Nanobody substitutions against a glyoxalase superfamily protein

The target, a Glyoxalase/Bleomycin resistance protein/Dioxygenase superfamily protein from Actinomycetota: MRVLGLDHIVLVSADPERLITWYREVLGLEPLRLEEWRRSEVPFASLRVSADTIIDVQRGERSGVNVDHVALVVDTDLDALAAEHGVPGPRDLFGARGIGRGIVLRDPDGTGVELRTYGARAR

The starting binder, a nanobody (VHH) of 115 residues: QLQLVESGGGLVQAGGSMRLSCAASRNPNYYLEGWHRQAPGKQRELVAKIIFGGTDYADSVKGRFTISRDNTKNTVYLQMNSLKVEDTAVYYCAAVDQARFKYYWGQGTQVTVSS

Structure prediction before any mutation:
Amino acid sequence: MRVLGLDHIVLVSADPERLITWYREVLGLEPLRLEEWRRSEVPFASLRVSADTIIDVQRGERSGVNVDHVALVVDTDLDALAAEHGVPGPRDLFGARGIGRGIVLRDPDGTGVELRTYGARAR
Amino acid sequence: QLQLVESGGGLVQAGGSMRLSCAASRNPNYYLEGWHRQAPGKQRELVAKIIFGGTDYADSVKGRFTISRDNTKNTVYLQMNSLKVEDTAVYYCAAVDQARFKYYWGQGTQVTVSS
């Protein structure tokens, strides 16, 4: 199995508006779904890093768990990997490139590690 | 198909307590988030949600409301203490369609706090 890239991370923020503003103003990142999040249509907003990568910003009290999970793009058979690790098989999950398929593992500290693939695109 | 079953609402006096429940059918495409509410003439607002690393609450309910989850029953609970008249609203259980990244709502349960 090779890891092909970082798809997204989910940051926990007590003030997502302030955090998103910082990324936009300091780093030039484009906010995604910000108006939808403000209208309670989606659970959180995001920041575009690249065509393949976003940072998600989830409102929450900051604690010892300030990264909800990390998602990585991989080149593997997710059904086989899920069976090997004794976790639920792949399901459709929204990510930086839209809907992909993914499974979730836990690292030794309990952090969520989402492993995902994107299917072939229509021509 | 996701089914959300809300229960526990009703009439309560100010200062009282009430517990809401939302049981969901298991569906791996959905994540059971928590609770939102909508008072008459107002926009729907977050009340309480469970995130991986803990919980999140609207400022207006912190210290009075507690969200919890029973993973074996795929059920979230909202314990509401020290209720105020301004807590009067329809309370909605919220799930997230993880593939489409959108909310799916329960039918709502009315909570009425009388003075």

The site is made largely of loops and strands. The binder's CDR3 loop meets target Arg33, Ser40 to Phe44, and Asp92 to Phe94, a surface that mixes rings with charged groups. Its CDR2 lies against target Gln58 to Gly60, Val65, Asp68 and Arg106. Numbering runs sequentially along each chain, without an antibody scheme.

Every binding verdict here comes from assessing a modelled interface, so structures and outcomes alike are computed, not measured. Each step makes substitutions in the current lead, the best binder so far, and is compared with it.

Step 1. What does F52M + F101Y do to the starting design? Prediction: Binding is about the same, and the starting design stays. Binder Met52 keeps the phenylalanine's contacts with target Asp68 and Arg106 but loses Val65. Binder Tyr101 gives up target Val42, still lies against Pro43, Phe44 and Phe94, and makes a backbone hydrogen bond with Arg33. Preserving most of the packing may be enough.

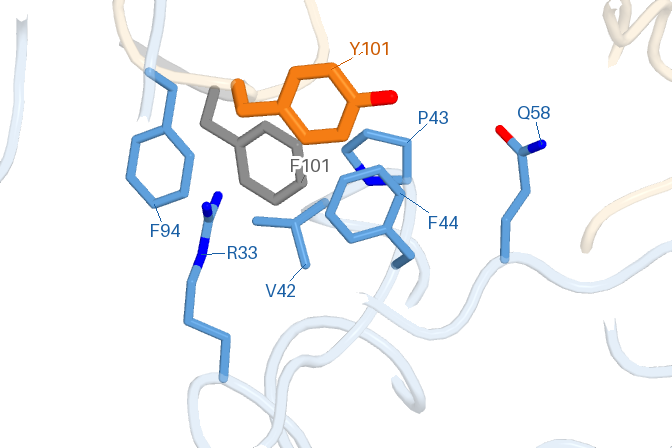
F101Y, with the old side chain gray, the new one orange, and target residues including Arg33, Pro43, Phe44 and Phe94 blue. In every panel, a dashed line is a polar contact in that particular model; the text counts only contacts that most of the models share.

Step 2. How does A99G + Y103F fare? Prediction: The pair is severely damaging. In the current lead, Ala99 touches target Asp92, and Tyr103 lies along target Ser40 to Pro43. The variant cannot be placed reliably on the target. Glycine's flexibility or the missing tyrosine hydroxyl could be responsible.

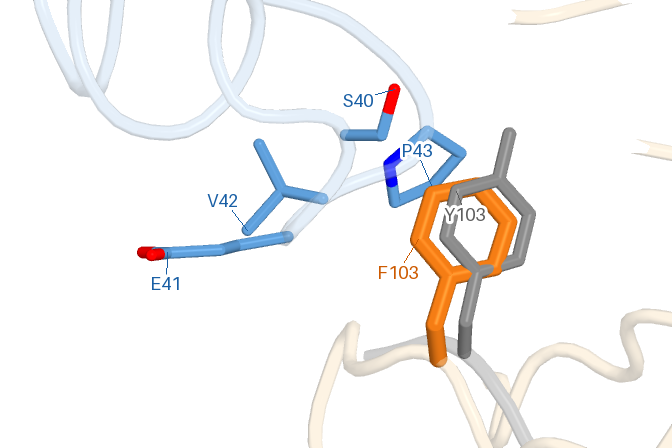
Y103F beside target Ser40, Glu41, Val42 and Pro43.

Step 3. What follows from P28R + D56Y? Prediction: Binding is stronger, and this becomes the current lead. In CDR1, Pro28 only grazes target Arg91, whereas Arg28 rests against it, despite their shared positive charge, and hydrogen-bonds to the backbone of target Gly89. Binder Tyr56 gives up the aspartate's salt bridge to target Arg59 but still contacts Arg59 and Gly60. The gain could come from arginine's reach, tyrosine's broad surface, or both.

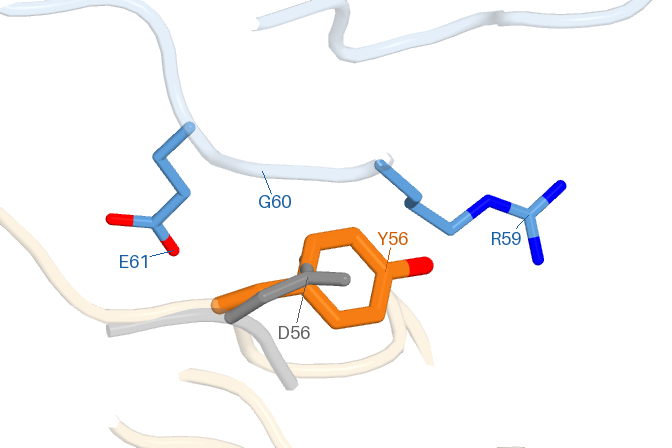
D56Y beside target Arg59, Gly60 and Glu61.

Step 4. What is the effect of I51D? Prediction: The variant binds more weakly and is dropped. Binder Ile51 sits against target Gln58. Asp51 hydrogen-bonds to that residue but brings a negative charge near target Asp68. Repulsion and the loss of nonpolar packing probably outweigh the new bond.

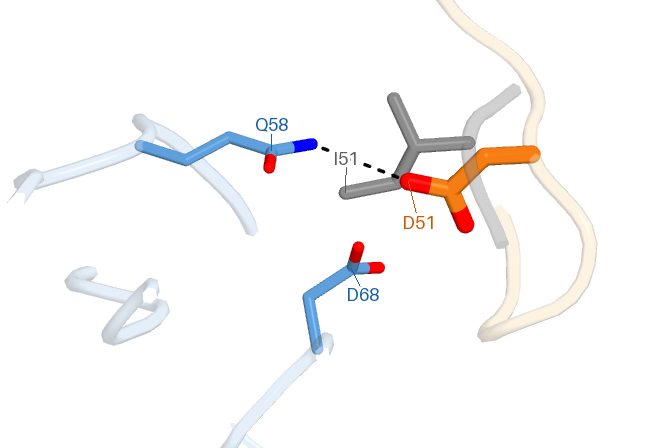
I51D with target Gln58 and Asp68.

Step 5. What happens with V96G? Prediction: Binding is far weaker. Binder Val96 rests on target Pro43, and with glycine no dependable model of the complex emerges. Removing the side chain plausibly costs a nonpolar contact and loosens CDR3 as well.

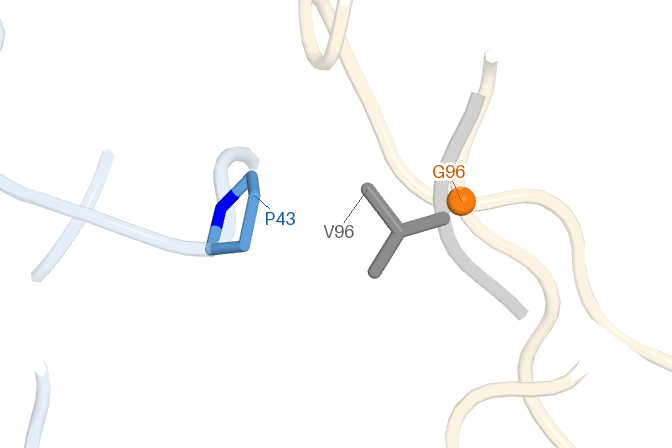
V96G next to target Pro43.

Step 6. How does the binder respond to R28D + Y103W? Prediction: It binds much more weakly, with no trustworthy bound arrangement. The current lead's Arg28 engages target Gly89 and Arg91, while its Tyr103 lines target Ser40 to Pro43 and pairs backbones with Glu41. An aspartate might seem suited to target Arg91, but it may be too short to replace arginine's contacts, or tryptophan may be too bulky.

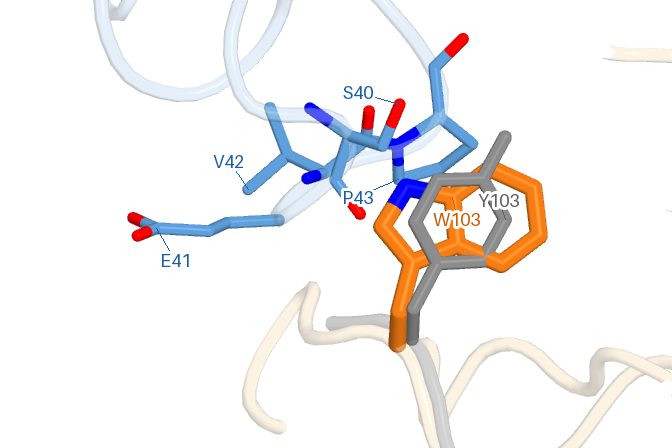
Y103W alongside target Ser40 to Pro43.

Step 7. What comes of Y31H + I51L? Prediction: The pair is tolerated without gain and is not kept. Binder Tyr31 only brushes target Phe44, and His31 has no consistent partner. Binder Leu51 retains the contact with target Gln58 and adds Gly60. Set beside step 4, this suggests that nonpolar character matters more at position 51 than exact branching.

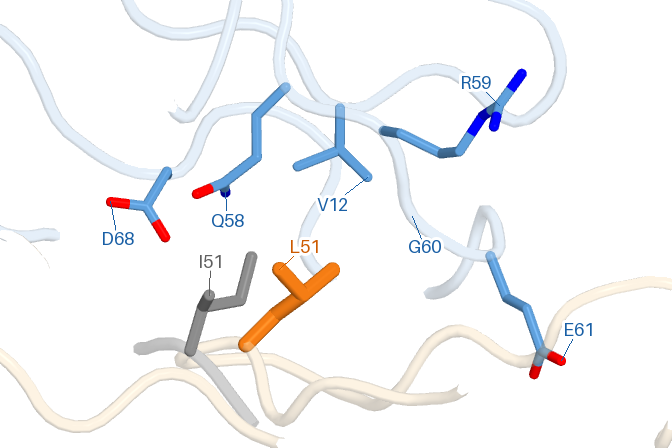
I51L among target Val12, Gln58, Gly60 and Asp68.

Step 8. What about Y56D + A99S? Prediction: Binding is weaker. Binder Asp56 regains its salt bridge to target Arg59 and still touches Gly60, but it loses tyrosine's packing against Arg59 and sits near the negative Glu61. Binder Ser99 touches target Asp92 just as alanine does. Neither substitution is isolated, but restoring a salt bridge evidently does not guarantee a better result.

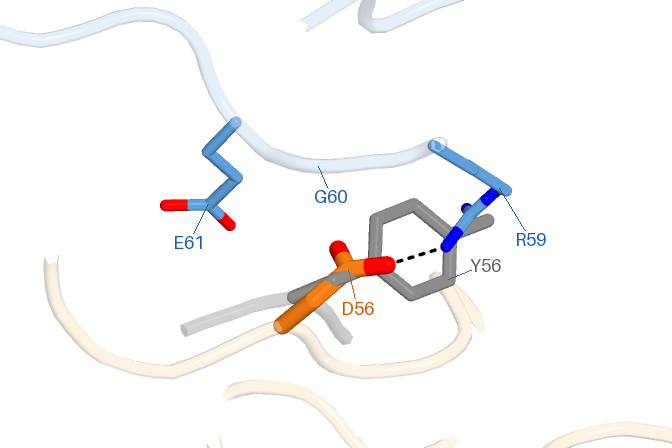
Y56D with target Arg59, Gly60 and Glu61.

Step 9. Where does A99F + F101I leave the design? Prediction: The pair is highly damaging, and the binder's placement becomes uncertain. Beforehand, binder Ala99 meets target Asp92, and binder Phe101 nestles among target Arg33, Val42, Pro43, Phe44 and Phe94. A ring at position 99 may crowd the interface, or branched isoleucine may fit poorly at 101.

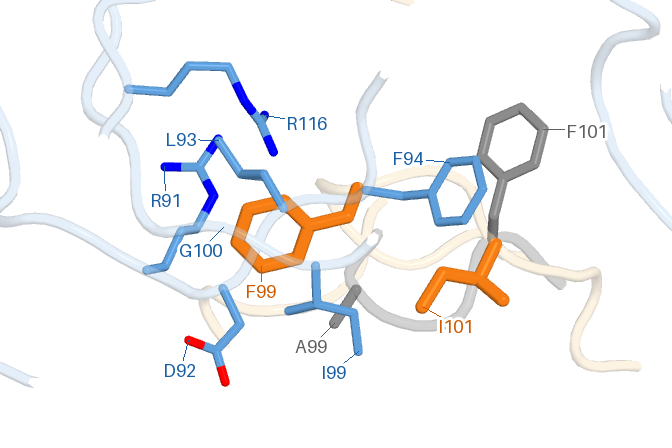
A99F + F101I laid onto the earlier design's pose, near target Asp92, Leu93, Phe94 and Ile99.

Step 10. What does F52W change? Prediction: Binding is essentially unchanged, so Phe52 stays. In the current lead this binder residue leans on target Arg106, and tryptophan does likewise. The larger ring finds no new partner, which may be why it adds nothing.

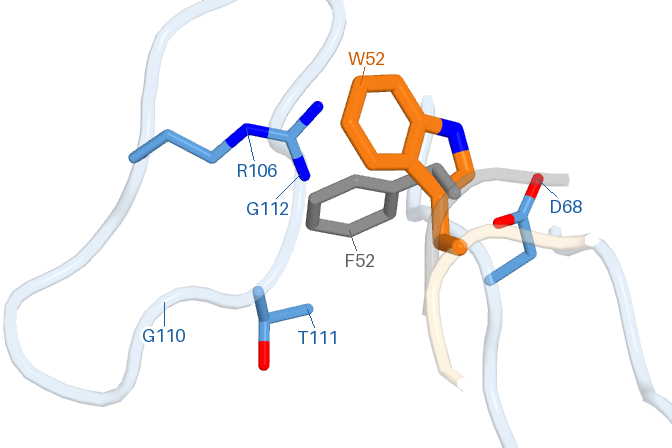
F52W near target Asp68, Arg106 and Gly110.

Step 11. How does Y56D + V96F turn out? Prediction: The variant binds far more weakly and yields no reliable complex. The substitutions replace binder Tyr56, against target Arg59 and Gly60, and binder Val96, against target Pro43. Since Asp56 allows a defined complex in step 8, suspicion falls on the bulk of Phe96, though it is not tested alone.

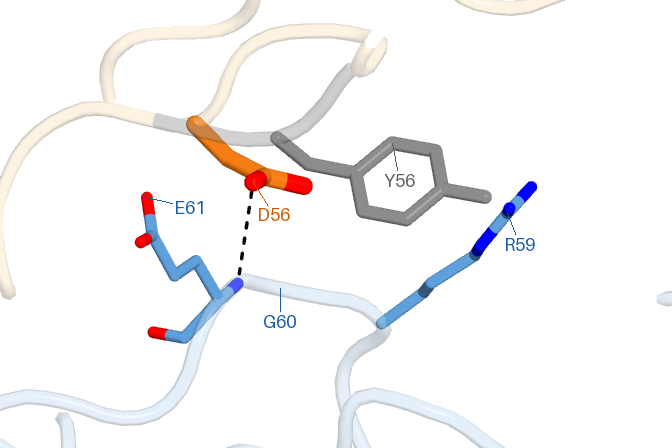
Y56D next to target Arg59 to Glu61.

Step 12. And Y56R? Prediction: It is strongly damaging by itself. Binder Tyr56 covers target Arg59 and Gly60, while the arginine variant has no clear position on the target. Repulsion from target Arg59 is a possible cause, although step 3 shows that neighbouring arginines can be accommodated elsewhere.

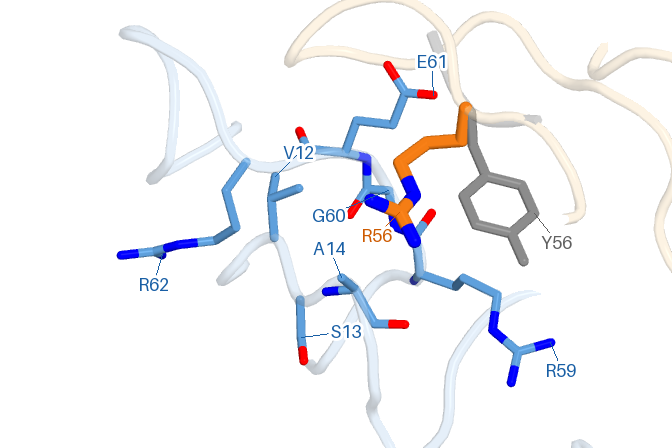
Y56R laid onto the earlier design's pose, with target Arg59, Gly60, Glu61 and Arg62.

Step 13. What results from A99K + Y103M? Prediction: The pair is tolerated, and the current lead stands. Binder Lys99 keeps alanine's contact with target Asp92, adds a salt bridge to it, and reaches target Ile99. Binder Met103 loses target Ser40 but preserves the packing along Glu41 to Pro43 and the backbone bond to Glu41. Flexible side chains seem to fit here, though a gain at one position could mask a loss at the other.

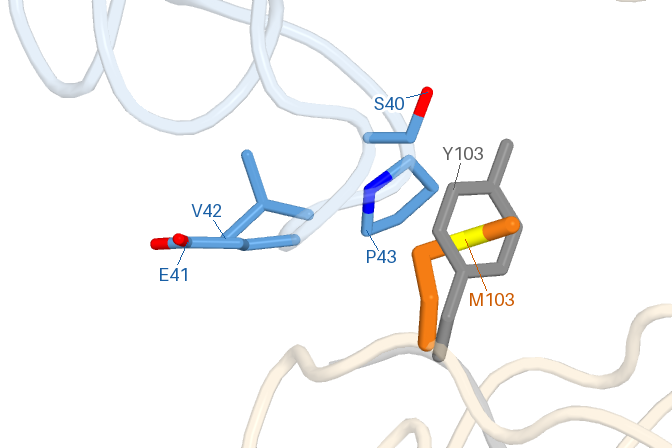
Y103M beside target Ser40, Glu41, Val42 and Pro43.

Step 14. How does A99Y + F101W compare? Prediction: Binding is much weaker, and no bound structure can be trusted. Both substitutions add bulk, one where binder Ala99 meets target Asp92 and the other where binder Phe101 meets target Pro43, Phe44, Phe94 and their neighbours. Crowding is a reasonable guess, and an aromatic residue at 99 is a feature shared with step 9.

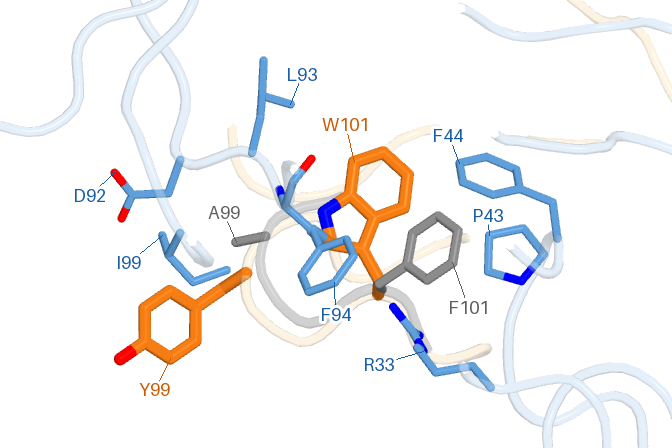
A99Y + F101W among target Arg33, Phe44, Asp92 and Phe94.

Step 15. What does F101A + K102R do? Prediction: The variant binds far more tightly and becomes the current lead. Binder Ala101 sheds the ring's packing against target Arg33, Val42 and Pro43, but still touches Phe44 and Phe94 and makes a backbone hydrogen bond with Arg33. Where binder Lys102 hardly reaches target Glu41 and Pro43, Arg102 forms a salt bridge with Glu41 and rests on Val42, despite the positive target Arg33 nearby.

Other contacts shift too. Binder Ala99 gains a backbone-to-backbone hydrogen bond with target Phe94, binder Arg44 and Lys49 settle against target Ser40 and Arg59 respectively, and binder Gln98 leaves target Leu93. The smaller residue may let CDR3 seat differently while arginine anchors it, but the credit belongs to the pair.

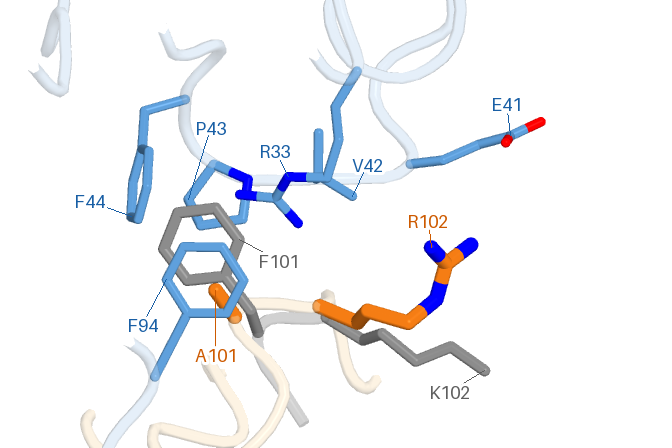
F101A + K102R with target Arg33, Glu41, Val42, Phe44 and Phe94.

Step 16. What is the outcome of Q98L? Prediction: It is advantageous and joins the current lead. Binder Leu98 makes the same backbone hydrogen bond with target Phe94 as glutamine does, and binder Arg28 gains a backbone hydrogen bond with target Arg91. The leucine side chain picks up no contact, so its own contacts do not explain the improvement.

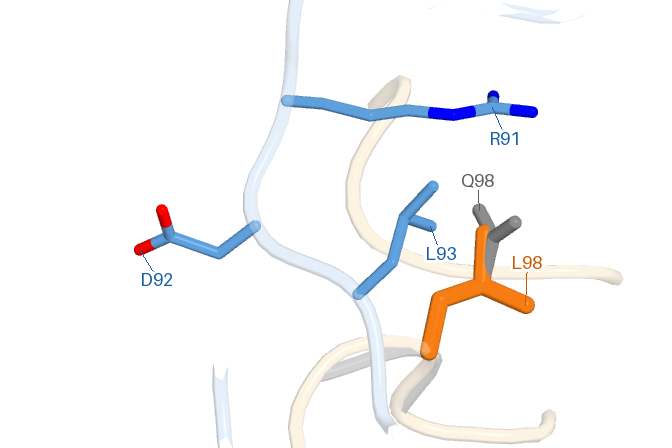
Q98L near target Arg91, Asp92 and Leu93.

Step 17. What happens with A99S + A101F? Prediction: Binding is far weaker, and neither substitution is kept. Binder Ser99 still touches target Asp92 but loses alanine's contact with target Ile99 and its backbone bond to Phe94. Binder Phe101 adds packing against target Pro43, and binder Arg100 gains a backbone bond with target Arg33, without making up the difference. The lost backbone pairing may be decisive, and either substitution could cause it.

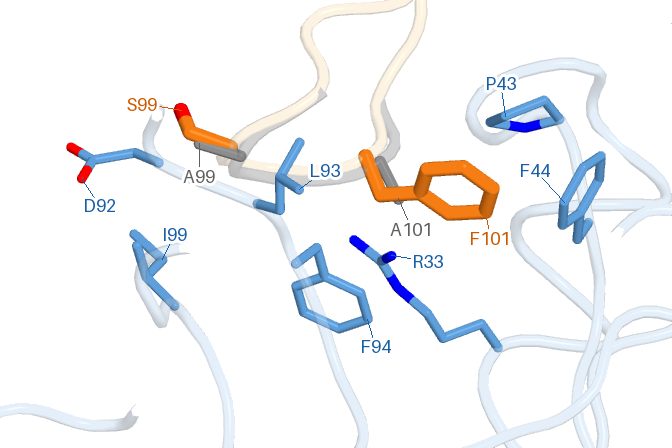
A99S + A101F among target Arg33, Pro43, Asp92, Phe94 and Ile99.

The best design overall carries P28R + D56Y + Q98L + F101A + K102R. Its predicted binding is far stronger than the starting design's, and its interface is modelled with confidence.

Final sequence: QLQLVESGGGLVQAGGSMRLSCAASRNRNYYLEGWHRQAPGKQRELVAKIIFGGTYYADSVKGRFTISRDNTKNTVYLQMNSLKVEDTAVYYCAAVDLARARYYWGQGTQVTVSS

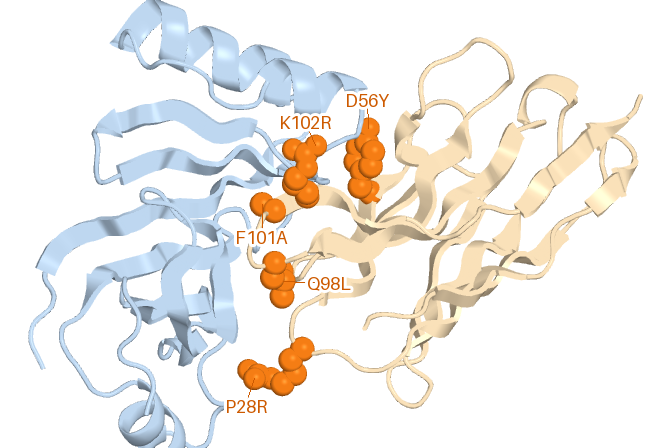
The whole final complex, with the target pale blue, the binder pale orange, and side chains that differ from the start as orange spheres.

What does this target want from a binder? The predictions favor a CDR3 that hydrogen-bonds through the backbone, linking binder positions 98 and 99 to target Phe94, 101 to target Arg33, and 103 to target Glu41. In that loop they favor valine at 96 against target Pro43, leucine at 98, and alanine at 99. They also favor a small alanine at 101 together with an arginine at 102 that reaches target Glu41. Tyrosine at 103 suits target Ser40 to Pro43, with methionine tolerated alongside lysine at 99.

Outside CDR3, the predictions favor binder Arg28 near target Gly89 and Arg91, together with binder Tyr56 over target Arg59 and Gly60. A nonpolar side chain suits binder position 51, and 52 accepts several large hydrophobic residues against target Arg106. Binder Arg44, Lys49 and Lys62 add contacts with target Ser40, Arg59 and Glu61 respectively, though their importance is untested.

The clearest things to avoid in the binder are aspartate at 51, arginine at 56 and glycine at 96, each predicted to be damaging alone. The predictions also lean against aromatic residues or serine at 99, phenylalanine at 96, and phenylalanine or tryptophan at 103, but that evidence comes only from paired substitutions.